Q: The target is a DUF4160 domain-containing protein from Bacillales: MPKISEFGGISIYLYYNDHDPPHFHVIYSELRTRIEIMTGEYLREDKPLPRTKEKDVIMWLDIHKGDMIKAWYECRCKEAPRKIPPLY

The starting nanobody, numbered sequentially along its chain, is: EVQLVESGGGLVQTGGSLRLSCTASGSIANWLFLGWYRQVPGTQYELVAGIFDDGRTGYEDSVKGRFTISRDNAKNTLYLQMNSLKPEDTGMYYCAGYDSVYDEISWGQGTQVTVSS

Predicted structure:
Amino acid sequence: MPKISEFGGISIYLYYNDHDPPHFHVIYSELRTRIEIMTGEYLREDKPLPRTKEKDVIMWLDIHKGDMIKAWYECRCKEAPRKIPPLY
Amino acid sequence: EVQLVESGGGLVQTGGSLRLSCTASGSIANWLFLGWYRQVPGTQYELVAGIFDDGRTGYEDSVKGRFTISRDNAKNTLYLQMNSLKPEDTGMYYCAGYDSVYDEISWGQGTQVTVSS
């Protein structure tokens, strides 16, 4: 499970063998959740991040959405995904 | 909104070849990724082959060496050349891609590939 980025105690991960729609995994403290790349919405039944951390992740995603989609497909094509700059 | 339409599916014997085409209703020049998925009924979609905007390609292990993905941006068409076909390649084949201009993932409606023994 490659780490794509890290900032503010937030770690962003992708899985090589994951299901559509494109999504990424967020770890913050004990919380683990999943966010759909195209919409920025949590996958169904997933717990939300604290609001300030959620705003950070969404801002980061908006800046890097194209690179995130590419990294998702790199994982699906069994290539090492690109790393993406942290928000800060 | 770009529409994707697959063609070229059919019934073929083991060892045979097919070439799938996926024609877009608009330009694919700005698409960051295009790929072929397949689905056997009762299973999840499997990415079979993909091609990036920079020309890199990737393949599922079971098709590597037998399938070749390519794109023709002038014709807005994605291709999948399938050689040395096996019964386990049977399924519905879909093209899909990410259009960075519209920030959208599009899927075709599928074309059936059936490989007989």
């Amino acid at each position: 499970m490659p780490k794509i980025s890290e900032f503010g105690g937030i770690s962003i991960y992708l899985y090589y063998n994951d299901h559509d729609p494109p999504h990424f995994h967020v770890i913050y403290s004990e919380l683990r959740t999943r966010i759909e790349i195209m919409t920025g919405e949590y996958l169904r039944e997933d717990k939300p991040l604290p609001r300030t951390k959620e705003k950070d992740v969404i801002m980061w995603l908006d800046i890097h959405k194209g690179d995130m989609i590419k990294a998702w497909y790199e994982c699906r094509c069994k290539e090492a995904p690109r790393k993406i700059p942290p928000l800060y | 909104e770009v529409q994707l339409v697959e063609s070229g599916g059919g019934l073929v014997q083991t060892g045979g070849s097919l070439r799938l085409s996926c024609t877009a209703s608009g330009s694919i020049a700005n698409w960051l990724f295009l790929g072929w998925y397949r689905q056997v009924p009762g299973t999840q979609y499997e990415l079979v082959a993909g091609i990036f905007d920079d020309g890199r390609t990737g393949y599922e292990d079971s098709v590597k060496g037998r399938f070749t993905i390519s794109r023709d941006n002038a014709k807005n068409t994605l291709y999948l050349q399938m050689n040395s076909l096996k019964p386990e390649d049977t399924g519905m084949y879909y093209c899909a891609g990410y259009d960075s201009v519209y920030d959208e993932i599009s899927w075709g409606q599928g074309t059936q590939v059936t490989v007989s023994s």

A: All structures and binding effects here are computed estimates that experiments would have to confirm.

Q: The first round makes L32S in the binder's CDR1 and F52K in CDR2. Leu32 lies against target Gly66 and Lys70, and Phe52 against Tyr73, Glu74 and Cys77. Claim: this variant binds better. Agree or disagree?

A: Disagree; predicted binding is far worse, with no reliable pose. Both edits trade a hydrophobic side chain for a polar one, probably weakening the grip on the target helix.

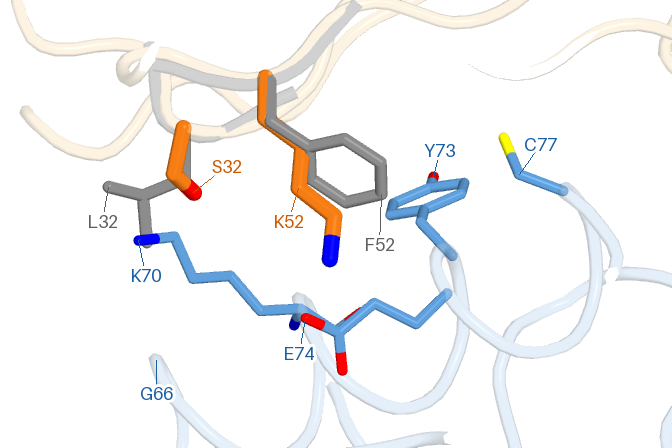
L32S and F52K overlaid on the earlier pose near target Lys70 and Tyr73, with old side chains gray, new ones orange and target residues blue. These views use one predicted model apiece and draw its polar contacts as dashes; some don't hold up in repeat predictions, and the text doesn't count them.

Q: Next come D53Q and, in CDR3, Y98W. Asp53 forms a salt bridge with target Lys70, and Tyr98 touches Met38 and Ile69. Is the effect on affinity positive, negative or null?

A: Strongly negative, by prediction. The binder has no clear placement. Glutamine gives up the charge pairing and tryptophan may be too bulky, so either could be responsible.

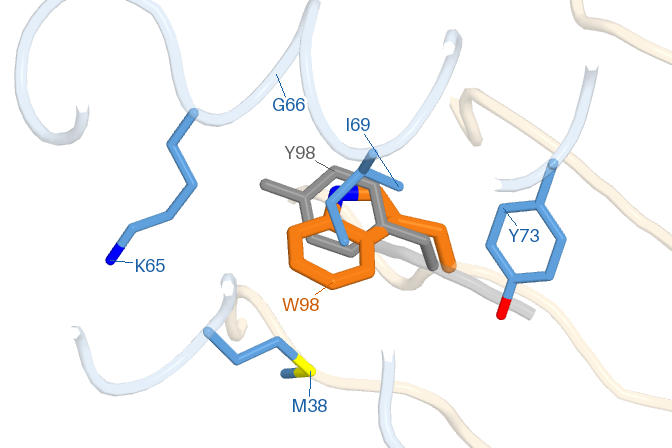
Y98W near target Met38, Ile69 and Tyr73.

Q: Phe33 rests on target Tyr73 and Cys77, while Thr57 only grazes Glu79. Would ordering F33R with T57I give me a better binder?

A: No, a far worse one is predicted, without a dependable pose. Putting a charge on that largely nonpolar patch seems the likelier cause.

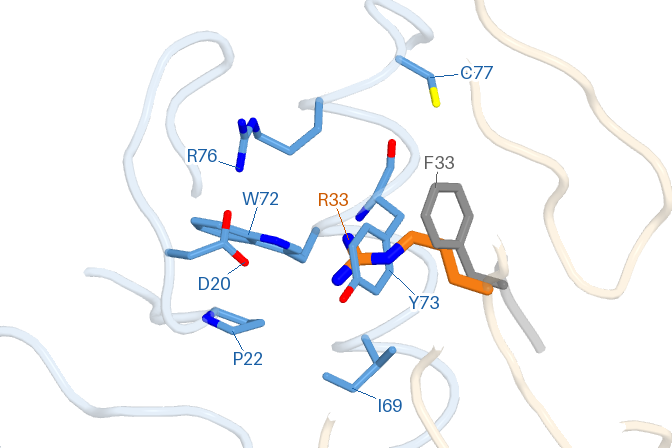
F33R overlaid on the earlier pose near target Tyr73 and Cys77.

Q: Trp31 has no lasting target contact, and Gly58 just brushes target Cys77. Estimate whether W31F with G58Y improves, impairs or maintains binding.

A: It likely improves binding, and both edits carry forward. Tyr58 now lies against Cys77, Phe31 has no lasting contact either, and Leu32 loses target Gly66. The ring's added surface may help, though neither edit is tested alone.

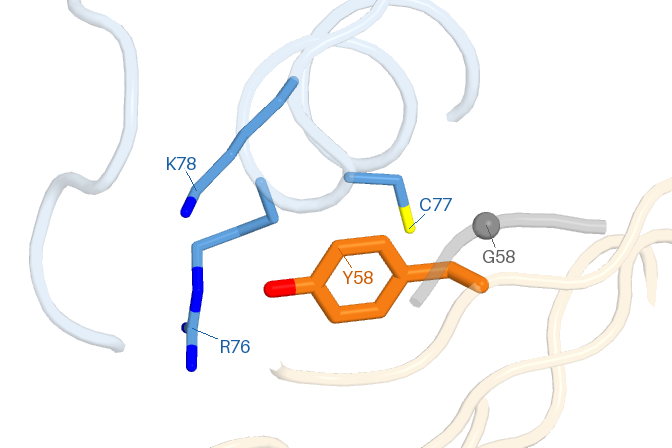
G58Y near target Arg76, Cys77 and Lys78.

Q: What do F33V and Y58E do to affinity? Both old rings touch target Cys77, and Phe33 also meets Tyr73.

A: They sharply reduce predicted affinity and leave the pose uncertain. A short valine and a charged glutamate probably cannot cover that helix end as the rings do.

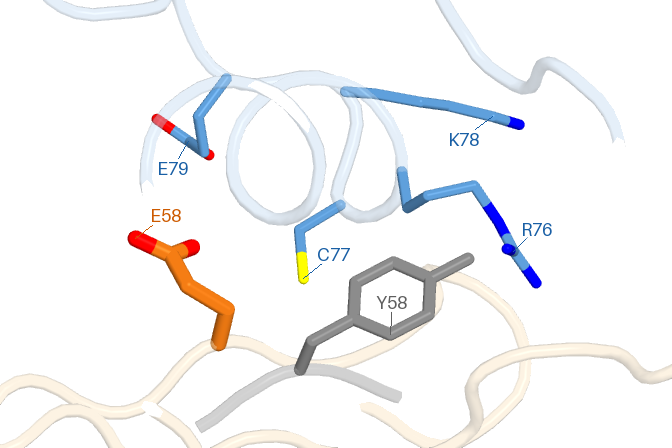
Y58E near target Arg76, Cys77 and Lys78.

Q: Y58G removes the ring from target Cys77, and E104I replaces a CDR3 residue that skims Met38. Claim: this beats the best design so far. Agree?

A: Disagree; it's predicted to be about equal, and is not kept. Gly58 and Ile104 hardly reach the target, but binder Tyr37 gains packing and a hydrogen bond with target Asp20, and binder Asp61 pairs with Lys78. Either these compensate or Tyr58 matters little.

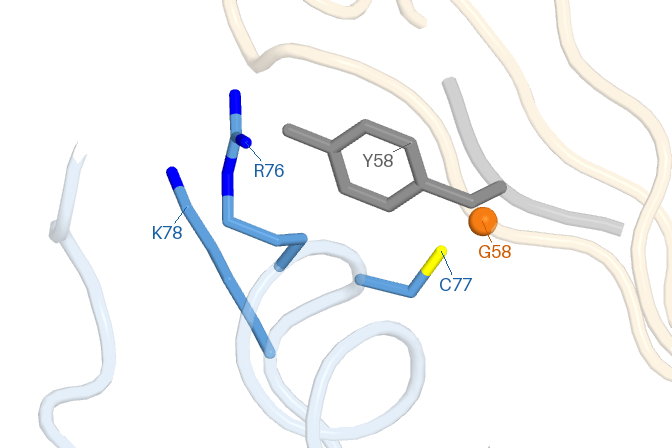
Y58G near target Arg76, Cys77 and Lys78.

Q: Now R56K and I105V. Arg56 pairs with target Glu74 and Glu79 but sits near the like-charged Arg82; Ile105 touches Pro22 and Met38. Positive, negative or null?

A: Positive in the predictions, so both stay. Lys56 keeps only the Glu79 bridge and escapes Arg82, while Val105 retains both contacts. Binder Leu32 gains target Gly66 and Ile69, and framework Leu47 gains Cys77. Less repulsion or a snugger fit could explain it.

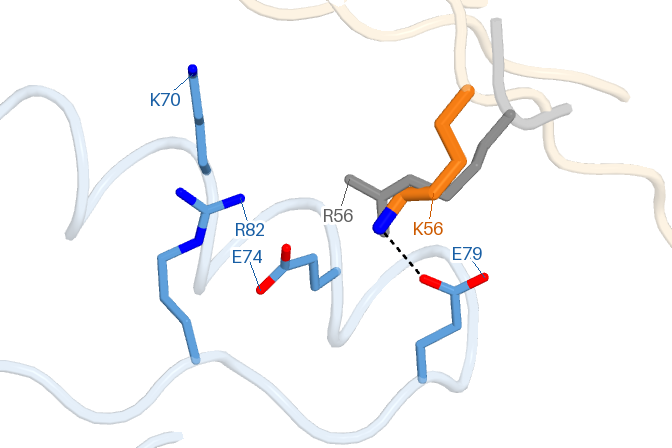
R56K near target Glu74, Glu79 and Arg82.

Q: Would F33L with D103T be a better binder to order? Phe33 covers target Tyr73 and Cys77; Asp103 touches Met38 and forms a salt bridge with Lys65.

A: No, it's expected to be much worse, with no settled pose. Leucine lacks the flat ring and threonine the charge, and the two losses cannot be separated.

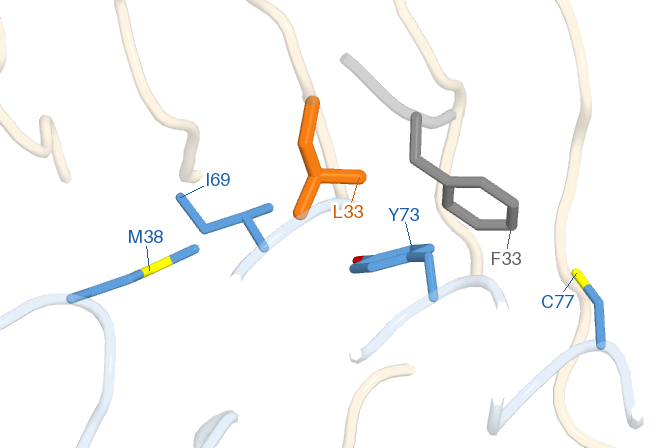
F33L near target Tyr73 and Cys77.

Q: Gly97 scarcely reaches target Tyr73, and Asp103 contacts Met38 and Lys65. Does G97Y with D103Y improve, impair or maintain binding?

A: It likely impairs binding severely, and no trustworthy pose emerges. Two new rings may crowd CDR3, and tyrosine cannot supply the negative charge for Lys65.

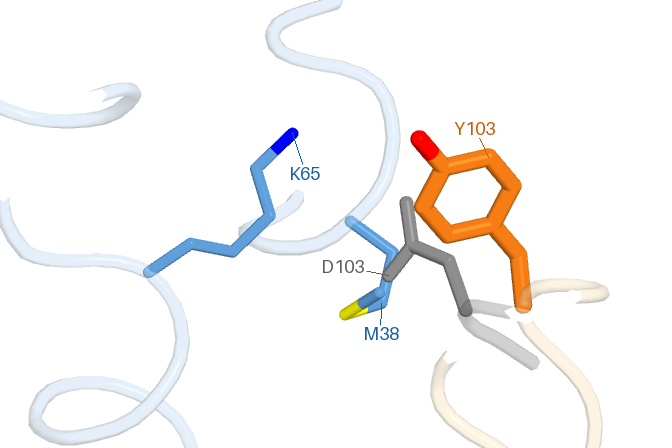
D103Y near target Met38 and Lys65.

Q: What happens to affinity with F33M and D103S, replacing the ring on target Tyr73 and Cys77 and the acid beside Lys65?

A: Predicted affinity falls steeply, and the placement is unclear. Flexible methionine may be a poor substitute for a rigid ring, and serine cannot form the salt bridge.

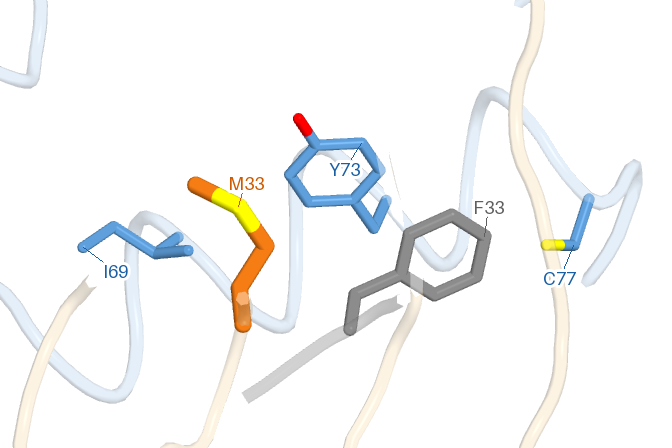
F33M near target Ile69, Tyr73 and Cys77.

Q: Phe52 now touches target Lys70, Tyr73, Glu74 and Cys77, while Glu104 skims Met38. Claim: F52H with E104N binds better. Agree or disagree?

A: Agree, it's predicted to bind better, and both edits carry forward. His52 keeps Tyr73 and Glu74 and adds a hydrogen bond to Glu79; Asn104 remains peripheral. Binder Leu32 loses Gly66, and Leu47 loses Cys77. Histidine plausibly suits this acidic edge by offering both a ring and a hydrogen-bond donor, though Asn104 may contribute.

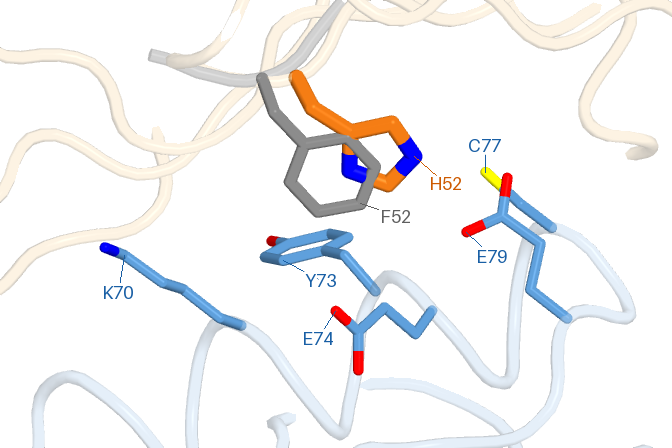
F52H near target Tyr73, Glu74 and Glu79.

Q: Asp53 pairs with target Lys70, and Tyr98 sits against Met38, Ile69 and Tyr73. Is the effect of D53W with Y98W positive, negative or null?

A: The computed effect is heavily negative, with no credible pose. As in the earlier Y98W variant, the Lys70 bridge goes too, so lost charge and added bulk both remain suspects.

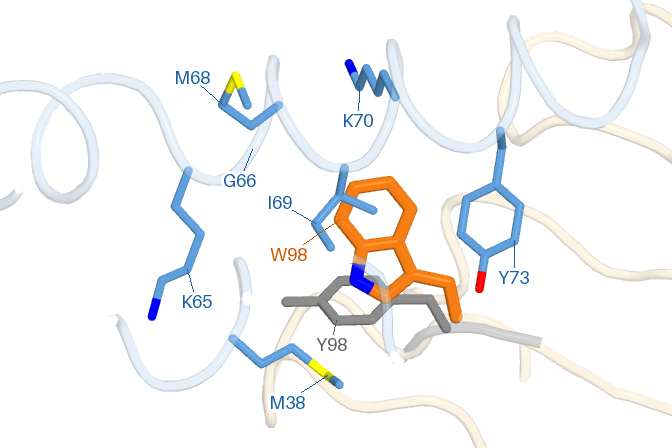
Y98W overlaid on the earlier pose near target Met38, Ile69 and Tyr73.

Q: F33Q changes the ring on target Tyr73 and Cys77, and D103P the partner of Met38 and Lys65. Would ordering these get me a better binder?

A: No, a much poorer one is predicted, and its pose is unresolved. Glutamine is polar for that patch, while proline removes the charge and may distort CDR3.

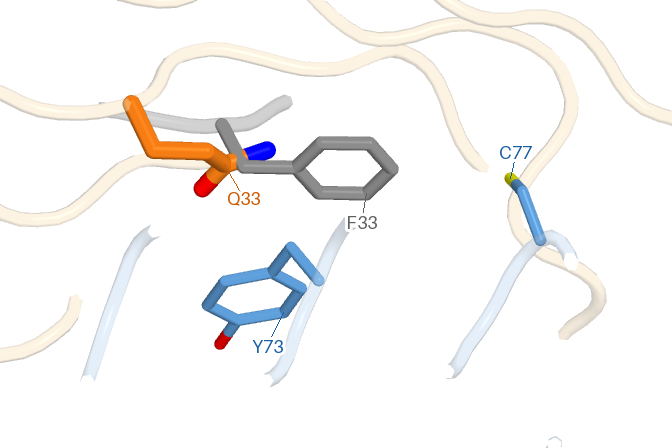
F33Q near target Tyr73 and Cys77.

Q: Leu32 touches target Ile69 and Lys70, next to Phe33 on Tyr73 and Cys77. What's your estimate for L32Y with F33L?

A: It likely impairs binding greatly, leaving no convincing pose. Moving the ring one position along apparently does not preserve the fit, and tyrosine may crowd the helix.

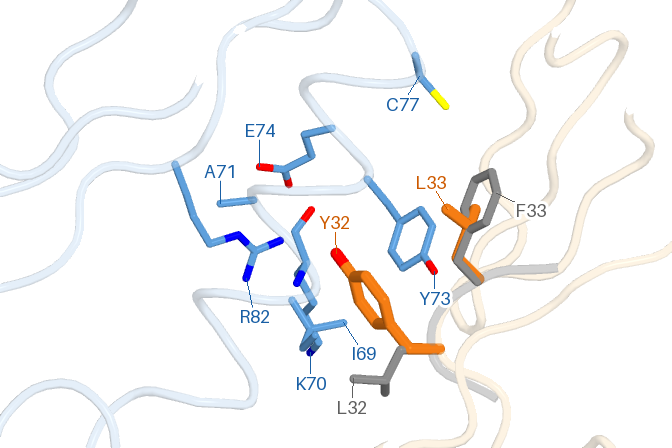
L32Y and F33L overlaid on the earlier pose near target Ile69, Lys70 and Tyr73.

Q: What does F33L with V105L do to affinity? Phe33 meets target Tyr73 and Cys77, and Val105 meets Pro22 and Met38.

A: It greatly lowers predicted affinity, with no firm placement. Position 105 accepts isoleucine and valine, which casts suspicion on the lost ring, although leucine branches differently and may also fit badly.

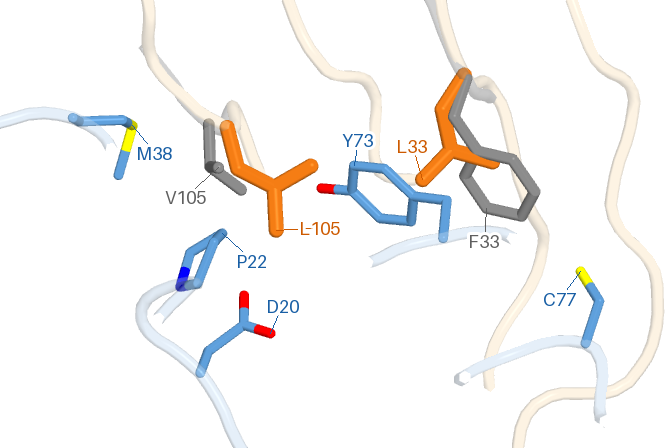
F33L and V105L overlaid on the earlier pose near target Pro22, Met38 and Tyr73.

Q: Leu32 lies on target Ile69 and Lys70, and Tyr58 on Cys77. Claim: L32E with Y58G is the better binder. Agree?

A: Disagree; modelled binding is far weaker and the pose doubtful. Gly58 is tolerated in an earlier round, which points toward Glu32. Despite the nearby lysine, this spot seems to want nonpolar packing.

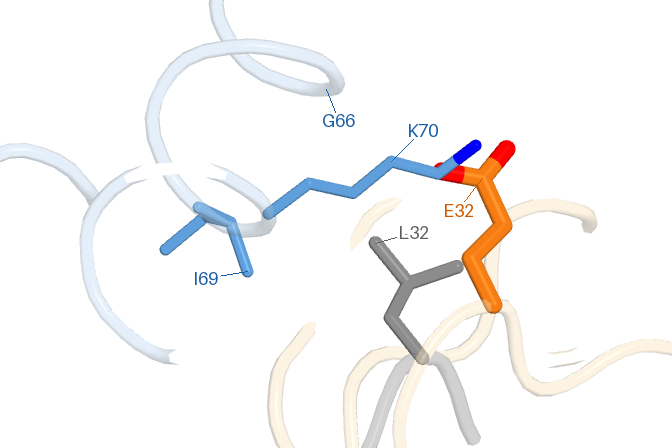
L32E near target Gly66, Ile69 and Lys70.

Q: Take L32I and N104D, where Leu32 contacts target Ile69 and Lys70 and Asn104 grazes Met38. Positive, negative or null?

A: Strongly negative, as computed, with no reliable pose. The contacts don't explain so large a drop. Since position 104 tolerates glutamate, isoleucine and asparagine, leucine's exact shape at 32 may matter.

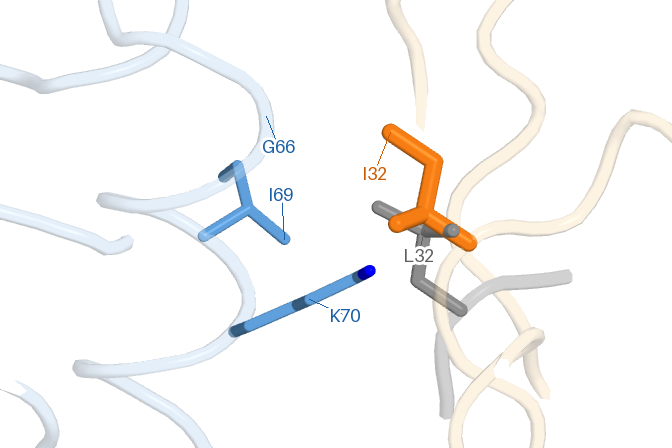
L32I near target Gly66, Ile69 and Lys70.

Q: Should I order F33P with Y58Q for better binding? Both old rings touch target Cys77, and Phe33 also touches Tyr73.

A: No, it's predicted to bind far worse. The binder adopts a different pose, with Pro33 on target Met38, Ile69 and Tyr73, and Gln58 on Asp20. Losing both rings probably releases the hold around Cys77.

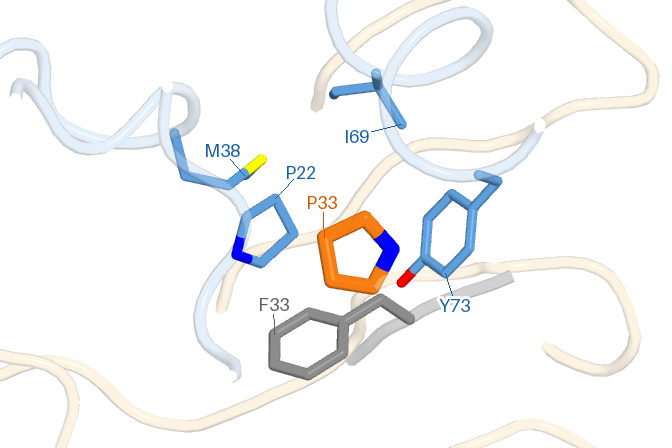
F33P near target Met38, Ile69 and Tyr73, with the two designs superimposed.

Q: Does F33L with Y58R improve, impair or maintain binding? It replaces the same rings on target Tyr73 and Cys77.

A: It likely impairs binding by a wide margin. The pose changes here too: Leu33 lands on target Pro22 and Met38, while Arg58 touches Asp20 and hydrogen-bonds to the Asp18 backbone. These contacts apparently cannot replace the aromatic packing.

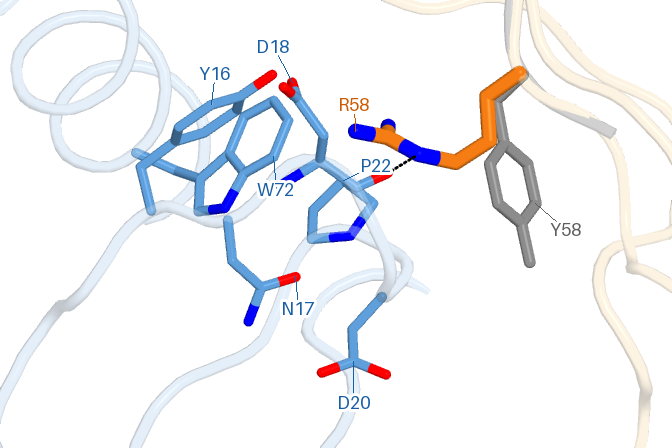
Y58R near target Asp18 and Asp20, with the two designs superimposed.

Q: Which design is best overall?

A: The one carrying W31F, F52H, R56K, G58Y, E104N and I105V. It is predicted to bind far better than the start, with a confidently modelled interface: EVQLVESGGGLVQTGGSLRLSCTASGSIANFLFLGWYRQVPGTQYELVAGIHDDGKTYYEDSVKGRFTISRDNAKNTLYLQMNSLKPEDTGMYYCAGYDSVYDNVSWGQGTQVTVSS

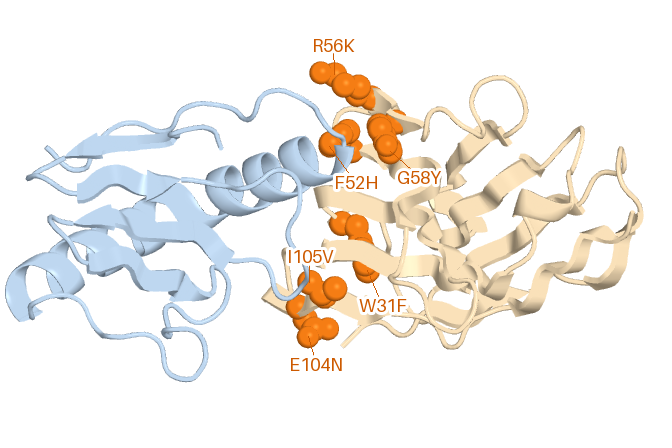
The final complex, with the target pale blue, the binder pale orange and side chains that differ from the start as orange spheres.

Q: What does this target want from a binder?

A: The predictions favor close packing along the target helix from Lys65 to Cys77. On the binder, that means Leu32 against Ile69 and Lys70, Phe33 against Tyr73 and Cys77, and Tyr98 across Met38, Ile69 and Tyr73. Valine or isoleucine at 105 covers Pro22 and Met38, and Leu47 meets Arg76. Tyr58 adds contact with Cys77 but seems less essential.

Around that core, they favor acids at binder positions 53 and 103 for target Lys70 and Lys65, and a ring at 52, with histidine also able to hydrogen-bond to Glu79. Position 104 looks permissive.

They disfavor replacing Leu32 or Phe33, even with other hydrophobic residues, removing either acid, or adding bulk at 97 and 98. Because edits come in pairs, each preference is an inference, best supported for Phe33, where every variant that replaces it is predicted to bind far worse.